Designing an antibody Fv against a bacterial FAS1-like dehydratase domain

How does an antibody grip an exposed tryptophan when the surface around it is a patchwork of acids, bases and backbone groups? The ring offers nonpolar contact, but any polar neighbour that gets covered needs a partner to replace the water it loses. That is the problem posed by our target, a bacterial FAS1-like dehydratase domain-containing protein. Every structure and outcome here reflects a prediction model's view of the interface, and none comes from the lab.

The target: MGERRVDVSELKEKWTGWTFDEVRFEIEAEALSEFSLACGETVPRYTDPNDSDFQAAPSYAARFHGRRQMPEGFPVDLATSFDGGKSVEWKAPIRPGDSVVARSHIHDIFEKTGRSGGMMFIVHRMEFSNQDDQLVAIVDWKMIQKLK

The starting Fv: VH: DVQLQESGPSLVKPSQTLSLTCSVTGDSISDDYWSWIRKFPGNRLEYMGYVSYNGSTYYNPSLKSRISITRDTSKNQYYLDLNSVTTEDTATYYCANLNRYYWGQGTLVTVSA VL: DIVLTQSPATLSVTPGNSVSLSCRASQSVGKSLHWYQQKSHESPRLLIKYASTLASGIPSRFSGSGSGTDFTLSINSVETEDFGMYFCQQNQEKPPTFGGGTKLEIK

Backbone model:
């Protein structure tokens, strides 16, 4: 009967702007070293916990998956969605003992018309801050939803 | 340590434009969403609108024809202009960031002939 | 707009007793409901985020519960510093809206 058409501008206005999820991560030295070695890092400050400047390698941002949840009630159909990629912007070092919180919000929703019809892009942004409320990383996940 | 501070006139005449400044220290307004909220006599709070990380705005429909929110990222300030004020616009005005739960201390603006 | 109705408007309590404050939404807000305290001449202070998560630096005598339309802020063993205004705020849908407040005062 009344099939709802997707109004991308309406979704953008309704769903962007508000943080809807917070997830805390505790940063452990062994986890950082293990990840760096598994990724093939050789530089001591990324691989050796005893290095005086031991810190997460830039590649560690790949572990920042969060829960990848959407806001409650967000009208997305995961069965018809594609992963549009992940981008990471590094802001400050992450070190053992840091307590990092990821805050998630819908950063943007927009439409592009392609050969196979319209596509809706949803930019899920996670902002990672350390225990001193210092921004350490920004991670964007793009989800692509085909429009009917 | 993030601080938001409202500034501007405390008395505005009816039919004039109410103009306020929010000065932000300890964080950049080039990120996130930066809001204006007002509290009327009798303690009713009303969300007015925001300016976002890329300069886009949202305005409460109740104020849509009268409100403008702008920013100057070089000064790390954002602004409220409310046109054609009446005595019903007398309120304490707050700048705020609702995602990080930052609030200014508020500034009382009285609209009176 | 989503209307948030707080009750009671005023709550008189003897220090040491426990109280519950109510916030009811006119439609579901999920868990996008936050609680603030505001004392005279002060900025609002976040107490509870996302219905039940205690904000940093807030004493554990504060707690929140609920989802959807019915929410409760509880204060176990009220202390003299707790007197003031309390309001709820929703971020499920624009515009964000606020409850009318509950004044907590000494009995």
């Amino acid at each position: 009967m009344g099939e709802r058409r997707v109004d991308v501008s309406e979704l953008k206005e309704k769903w962007t702007g508000w943080t809807f999820d917070e997830v805390r991560f505790e940063i452990e030295a062994e986890a950082l070293s293990e990840f760096s070695l598994a990724c093939g890092e050789t530089v001591p400050r990324y691989t050796d916990p005893n290095d005086s400047d031991f810190q997460a390698a830039p590649s560690y941002a790949a572990r920042f998956h969060g829960r990848r949840q959407m806001p409650e009630g967000f009208p997305v159909d995961l069965a018809t969605s594609f992963d549009g990629g992940k981008s990471v912007e590094w802001k400050a070092p992450i070190r053992p003992g840091d307590s990092v919180v990821a805050r998630s919000h819908i950063h943007d929703i927009f439409e592009k018309t392609g050969r196979s019809g319209g596509m809706m892009f949803i930019v899920h942004r996670m902002e990672f801050s350390n225990q001193d409320d210092q921004l350490v990383a920004i991670v964007d996940w793009k989800m692509i939803q085909k429009l009917k | 340590d993030v601080q938001l501070q409202e500034s501007g006139p405390s008395l505005v005449k009816p039919s004039q434009t109410l103009s306020l400044t929010c000065s932000v220290t300890g964080d950049s307004i080039s990120d996130d969403y930066w809001s204006w909220i007002r509290k009327f006599p009798g303690n009713r709070l009303e969300y007015m609108g925001y300016v976002s990380y890329n300069g886009s705005t949202y305005y409460n429909p109740s104020l849509k024809s009268r409100i403008s929110i702008t920013r100057d990222t070089s000064k790390n300030q954002y602004y409220l202009d409310l046109n054609s004020v009446t005595t019903e616009d007398t309120a304490t005005y707050y700048c705020a960031n609702l995602n990080r739960y930052y609030w200014g201390q508020g500034t009382l603006v009285t609209v009176s002939a | 707009d989503i209307v948030l109705t707080q009750s009671p408007a005023t709550l008189s309590v003897t220090p040491g007793n426990s109280v519950s404050l109510s916030c009811r939404a006119s439609q579901s807000v999920g868990k996008s409901l936050h609680w603030y305290q505001q004392k005279s001449h002060e900025s609002p202070r976040l107490l509870i985020k996302y219905a039940s998560t205690l904000a940093s630096g807030i004493p554990s005598r504060f707690s929140g519960s609920g989802s959807g339309t019915d929410f409760t802020l509880s204060i176990n063993s009220v202390e003299t510093e707790d007197f003031g205004m309390y309001f709820c705020q929703q971020n499920q849908e624009k515009p964000p809206t606020f409850g009318g407040g509950t004044k907590l005062e000494i009995k």

H: and L: mark the binder's heavy and light chains, and residues without a prefix belong to the target. Numbering is sequential along each chain rather than following an antibody scheme.

At the start, target W18 is surrounded by H:Y47, H:Y50, H:L98, L:N91, L:K94 and L:P96. Elsewhere, L:K49 pairs with E22 and H:R100 with D133. We compare each variant with the parent, meaning the best design so far.

1. We begin in CDR-H3 with H:R100W, which is predicted to diminish binding sharply. The arginine forms a salt bridge with D133 and lies against R103 despite their shared charge. With tryptophan, no reliable pose emerges. A bulky neutral ring cannot replace that salt bridge, which may explain the loss.

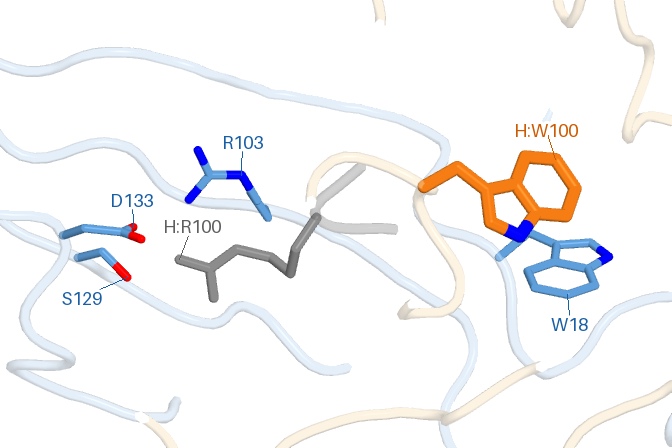
H:R100W is laid onto the parent's pose near W18, R103, S129 and D133, with the old side chain gray, the new one orange and target residues blue. The close-ups each come from a single predicted structure, whose polar contacts are dashed; a bond that most other predictions lack is treated as absent in the text.

2. Next door, H:Y101R is expected to reduce affinity greatly. The tyrosine only grazes E22, and arginine might seem a natural partner for that acid, yet the variant cannot be placed with confidence. So faint an original contact does not explain so large a loss.

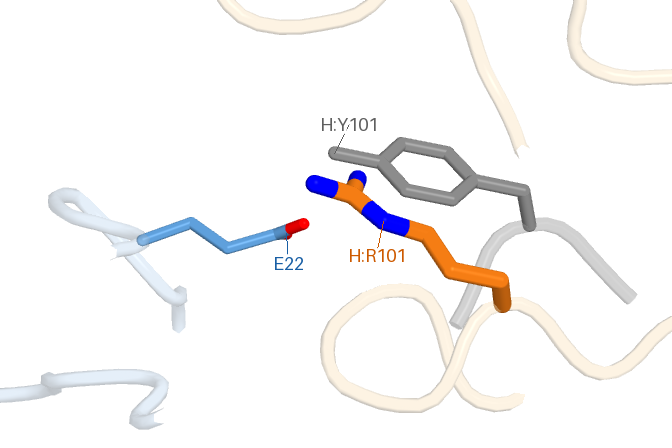
H:Y101R is shown with target E22.

3. H:S35T/H:Y50I/L:G30A edits CDR-H1, CDR-H2 and CDR-L1 together and is expected to hurt badly. In the parent, H:Y50 rests on W18, H:S35 brushes it, and L:G30 skims E72. The variant has no dependable pose. Removing an aromatic neighbour of W18 is a plausible cause, though the edits cannot be separated.

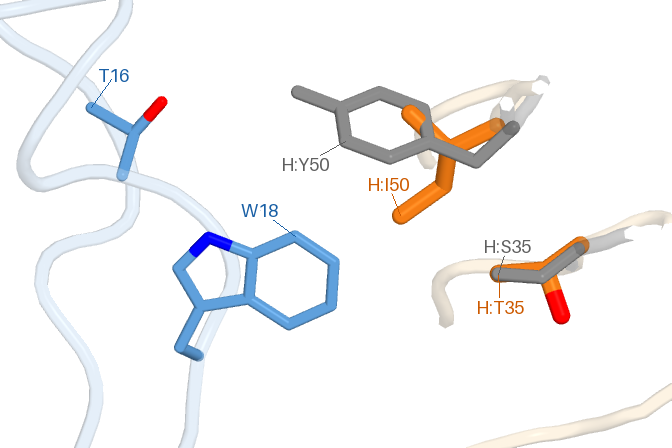
H:Y50I and H:S35T appear with target T16 and W18.

4. H:D31H, in CDR-H1, is expected to enhance affinity. Neither side chain makes a steady contact with the target, so the contacts offer no explanation. Shedding a negative charge from a loop near E127 might help. This variant becomes the parent.

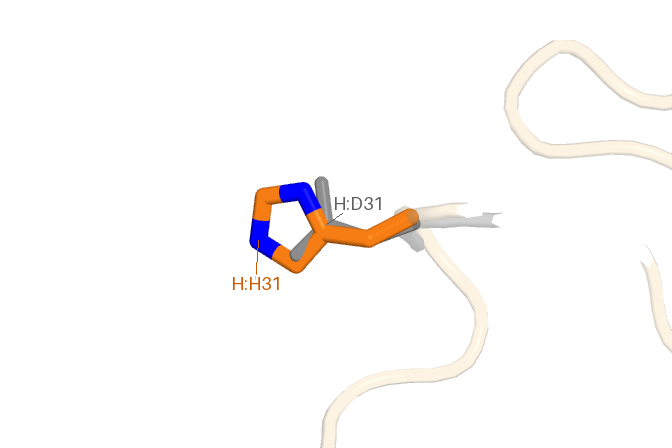
H:D31H is shown with no target residue close enough to draw.

5. For H:Y53Q/H:Y58E/H:Y101F, the prediction is greatly diminished binding. In the parent's CDR-H2, H:Y53 lies against target H107 and hydrogen-bonds to its backbone, while H:Y58 just reaches E13. H:Y101 now hydrogen-bonds to E22. The variant's pose is uncertain, and the lost ring, the new acid near E13 or the missing hydroxyl could each contribute.

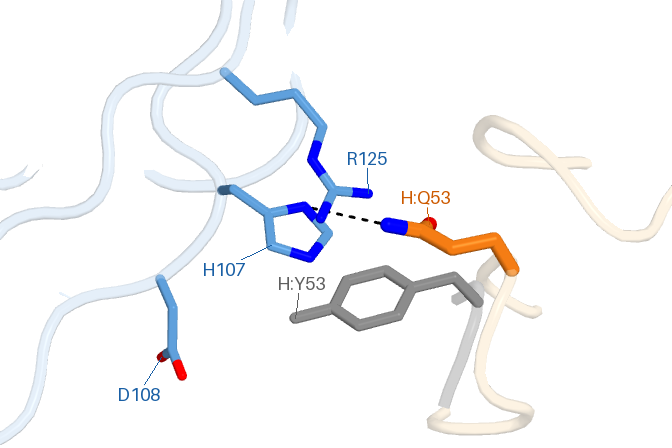
H:Y53Q is shown with target H107, D108 and R125.

6. H:D27N/H:D32G/L:K31T, spanning CDR-H1 and CDR-L1, is predicted to boost binding. H:D32 sits close to another acid, E127, which the glycine merely brushes. H:N27 gains a faint contact with D133, and L:T31 grazes E72 as the lysine does. Relief of charge repulsion is a reasonable inference, although no single edit can take the credit. All three are carried forward.

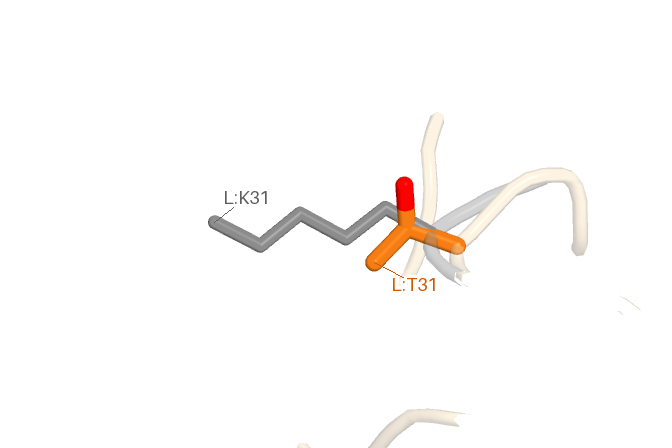
L:K31T is shown with no target residue near enough to draw.

7. Back in CDR-H3, H:N99K is expected to hurt severely. The asparagine fits against W18 and T19, hydrogen-bonding to the backbone of G17 and T19 and to the T19 side chain. Lysine yields no trustworthy pose. A compact amide both donates and accepts hydrogen bonds, and a long cation probably cannot reproduce that fit.

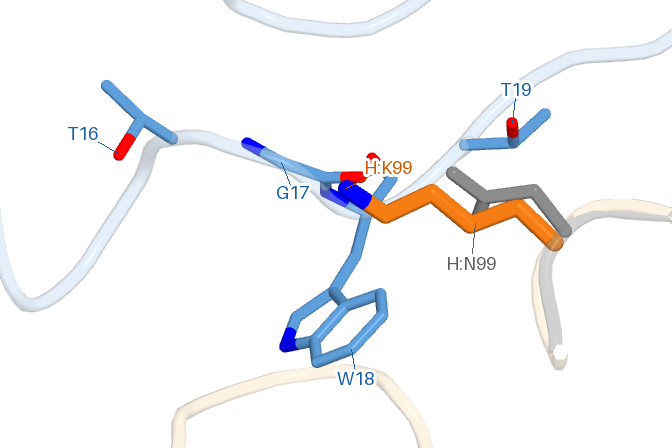
H:N99K is laid onto the parent's pose beside target T16, G17, W18 and T19.

8. H:Y33F/L:K49L/L:Y50L changes CDR-H1, the light framework and CDR-L2, and a large reduction in affinity is expected. H:F33 keeps contact with G17 but loses target H105. L:L49 still touches E22, without the salt bridge. L:L50 rests on F20 and D21, giving up the tyrosine's hydrogen bonds to E22 and the T19 backbone. H:Y101 also lets go of E22, and packing on T19 and L135 loosens. Leaving E22 without its polar partners is probably part of the cost.

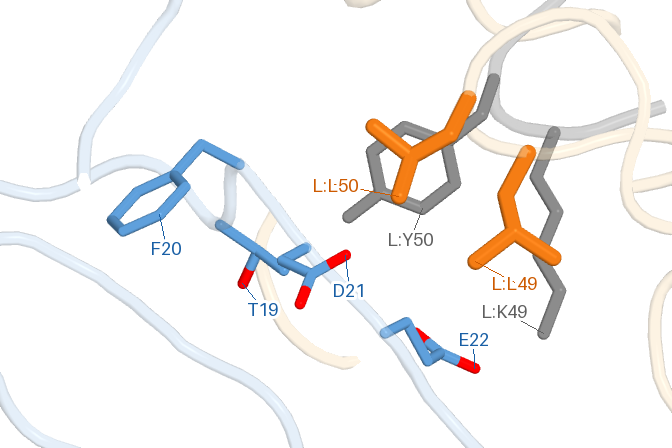
L:Y50L and L:K49L appear with target T19, F20, D21 and E22.

9. H:G32H, in CDR-H1, is predicted to diminish binding steeply. Where glycine hardly reaches E127, histidine hydrogen-bonds to it, but L:Y50 loses its bond to E22. Perhaps a larger residue here strains the loop or shifts the whole Fv. A new hydrogen bond has to be weighed against what it disturbs.

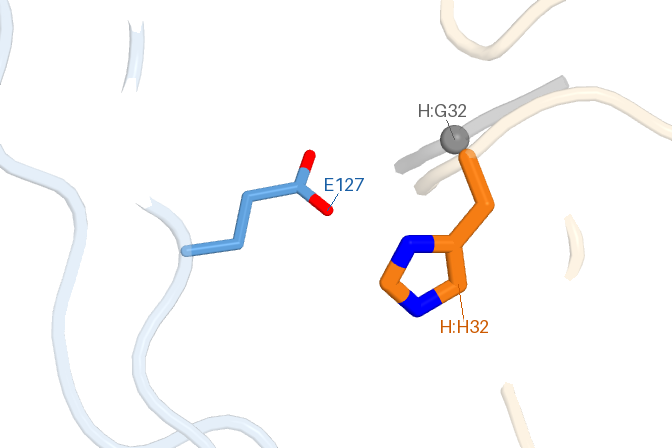
H:G32H is shown with target E127.

10. In CDR-H2, H:Y53H is expected to help. Like the tyrosine, the histidine lies against target H107 and hydrogen-bonds to it, while H:Y33 gains a hydrogen bond to target H105. The smaller polar ring may let the heavy chain settle better along this strand. We keep this variant as the parent.

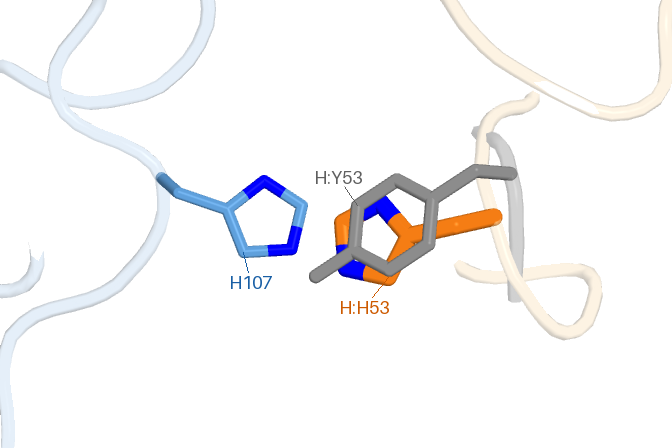
H:Y53H is shown with target H107.

11. H:H31D/H:H53Y/L:N91Q combines two reversions with a CDR-L3 edit and is expected to reduce affinity. By now H:H31 nestles against L135 and I138, whereas aspartate only skims them and K91. H:Y53 still holds target H107, and L:Q91 keeps the contact with W18. The bonds from H:Y33 to target H105 and from L:Y50 to E22 disappear. New contacts, from L:T31 to R68 and H:Y101 to E22, apparently do not compensate. The reversions are likely contributors, given variants 4 and 10.

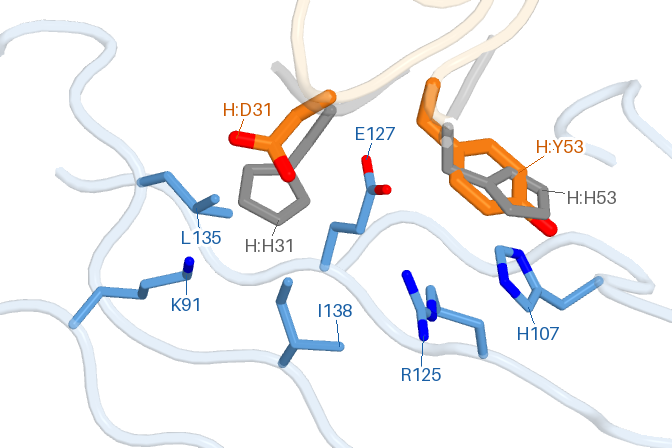
H:H31D and H:H53Y appear with target K91, H107, R125, E127, L135 and I138.

12. With H:H31A/H:Y50L/L:G30L, predicted binding diminishes greatly. Alanine gives up the histidine's packing against L135 and I138. H:L50 still meets W18, L:L30 presses on E72, and H:Y102 gains a bond to D133, but L:Y50 loses its bond to E22. Losing either heavy-chain ring could matter, and this variant cannot tell us which.

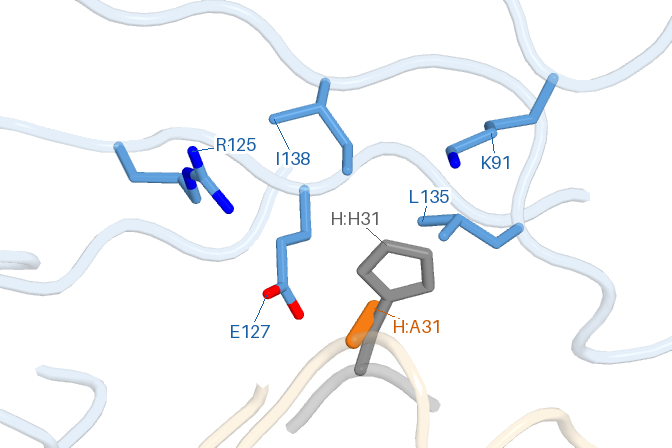
H:H31A is shown with target K91, R125, E127, L135 and I138.

13. On its own, L:Y50V in CDR-L2 is expected to hurt. The tyrosine lies across F20 and E22 and hydrogen-bonds to E22 and the T19 backbone. Valine makes no steady contact, and the bond from H:Y101 to E22 goes too. As with leucine in variant 8, an aliphatic side chain seems to lack the reach and polar tip this position calls for.

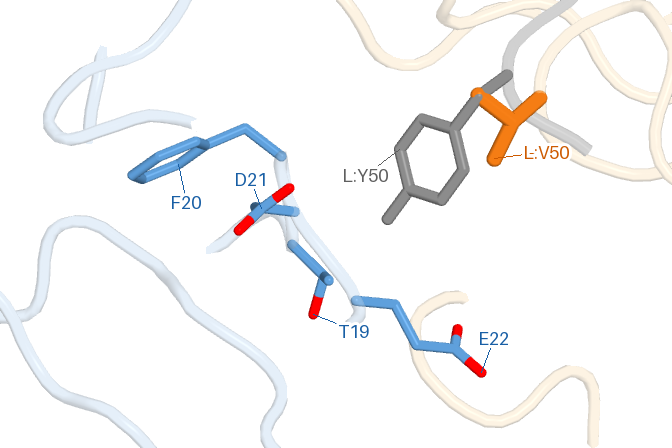
L:Y50V is shown with target T19, F20, D21 and E22.

14. L:G30S, in CDR-L1, is expected to leave affinity about unchanged. Serine touches and hydrogen-bonds to E72, which glycine scarcely reaches. Such a bond may do little more than replace one with water. The parent stays.

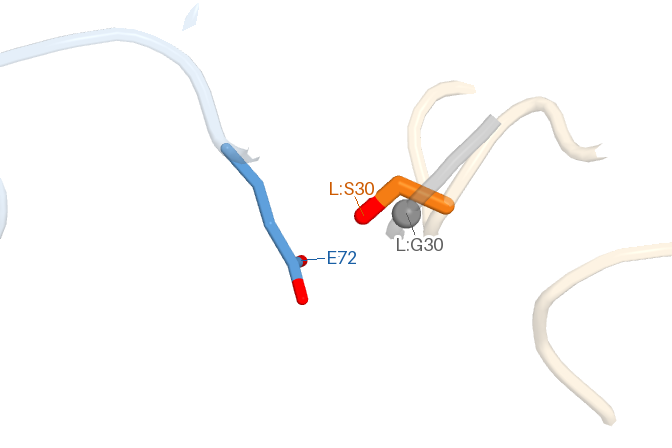
L:G30S is shown with target E72.

15. In CDR-L3, L:E93L is predicted to make little difference to binding. Glutamate lies along K14 and forms a salt bridge with it. Leucine instead leans on K14 and W15, while L:K94 gains packing against T16. Added packing seems roughly to offset the lost charge pair, and the edit is not kept.

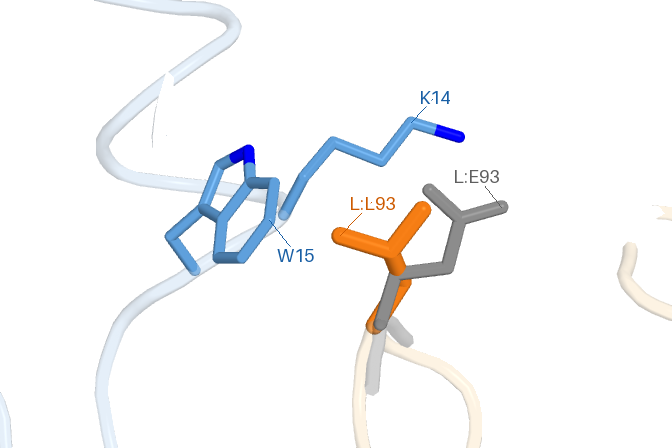
L:E93L is shown with target K14 and W15.

16. H:G32Y/H:S35E/L:T31S, in CDR-H1 and CDR-L1, is expected to reduce affinity sharply. The tyrosine presses on E127 and L135 and the glutamate on W18, where the smaller residues make only glancing contacts. L:S31 lacks the threonine's backbone hydrogen bond to E72. H:Y101 and H:Y102 gain contacts, but H:H31 loses I138 and H:L98 loses W18. Crowding, or a charge buried beside W18, may be responsible.

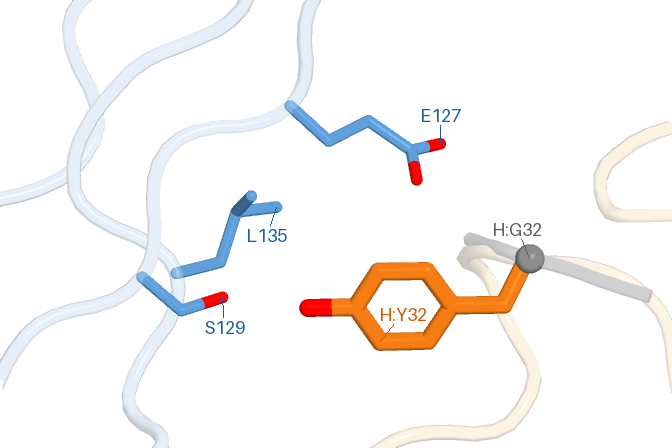
H:G32Y is shown with target E127, S129 and L135.

The best design overall is variant 10, which carries H:D27N/H:D31H/H:D32G/H:Y53H/L:K31T. It is predicted to bind far better than the start, and its interface is modelled with confidence.

The final Fv: VH: DVQLQESGPSLVKPSQTLSLTCSVTGNSISHGYWSWIRKFPGNRLEYMGYVSHNGSTYYNPSLKSRISITRDTSKNQYYLDLNSVTTEDTATYYCANLNRYYWGQGTLVTVSA VL: DIVLTQSPATLSVTPGNSVSLSCRASQSVGTSLHWYQQKSHESPRLLIKYASTLASGIPSRFSGSGSGTDFTLSINSVETEDFGMYFCQQNQEKPPTFGGGTKLEIK

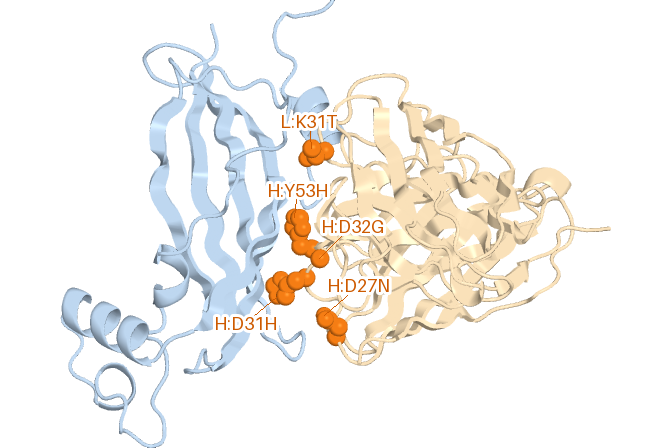
The whole final complex has the target in pale blue and the binder in pale orange, with side chains that differ from the start as orange spheres.

So what does this target want? The predictions favor keeping the enclosure around W18, including the aromatic H:Y47 and H:Y50, the nonpolar H:L98 and L:P96, and the small H:S35, although none is tested alone. Beside it, they favor a short amide at H:N99 to bond with the target's backbone. At E22 they favor tyrosines at L:Y50 and H:Y101, supported by the charge of L:K49, and at D133 the arginine H:R100.

Facing target H107, they favor a compact polar ring at H:H53. In CDR-H1 they favor fewer acids, with H:H31 against L135 and I138 and a minimal residue at H:G32. L:G30 tolerates serine, and L:E93 tolerates leucine.

The predictions argue against bulk at H:G32, against placing a positive charge at H:N99 or H:Y101, and against gaining a contact at the expense of the packing around W18 or the hydrogen bonds to E22.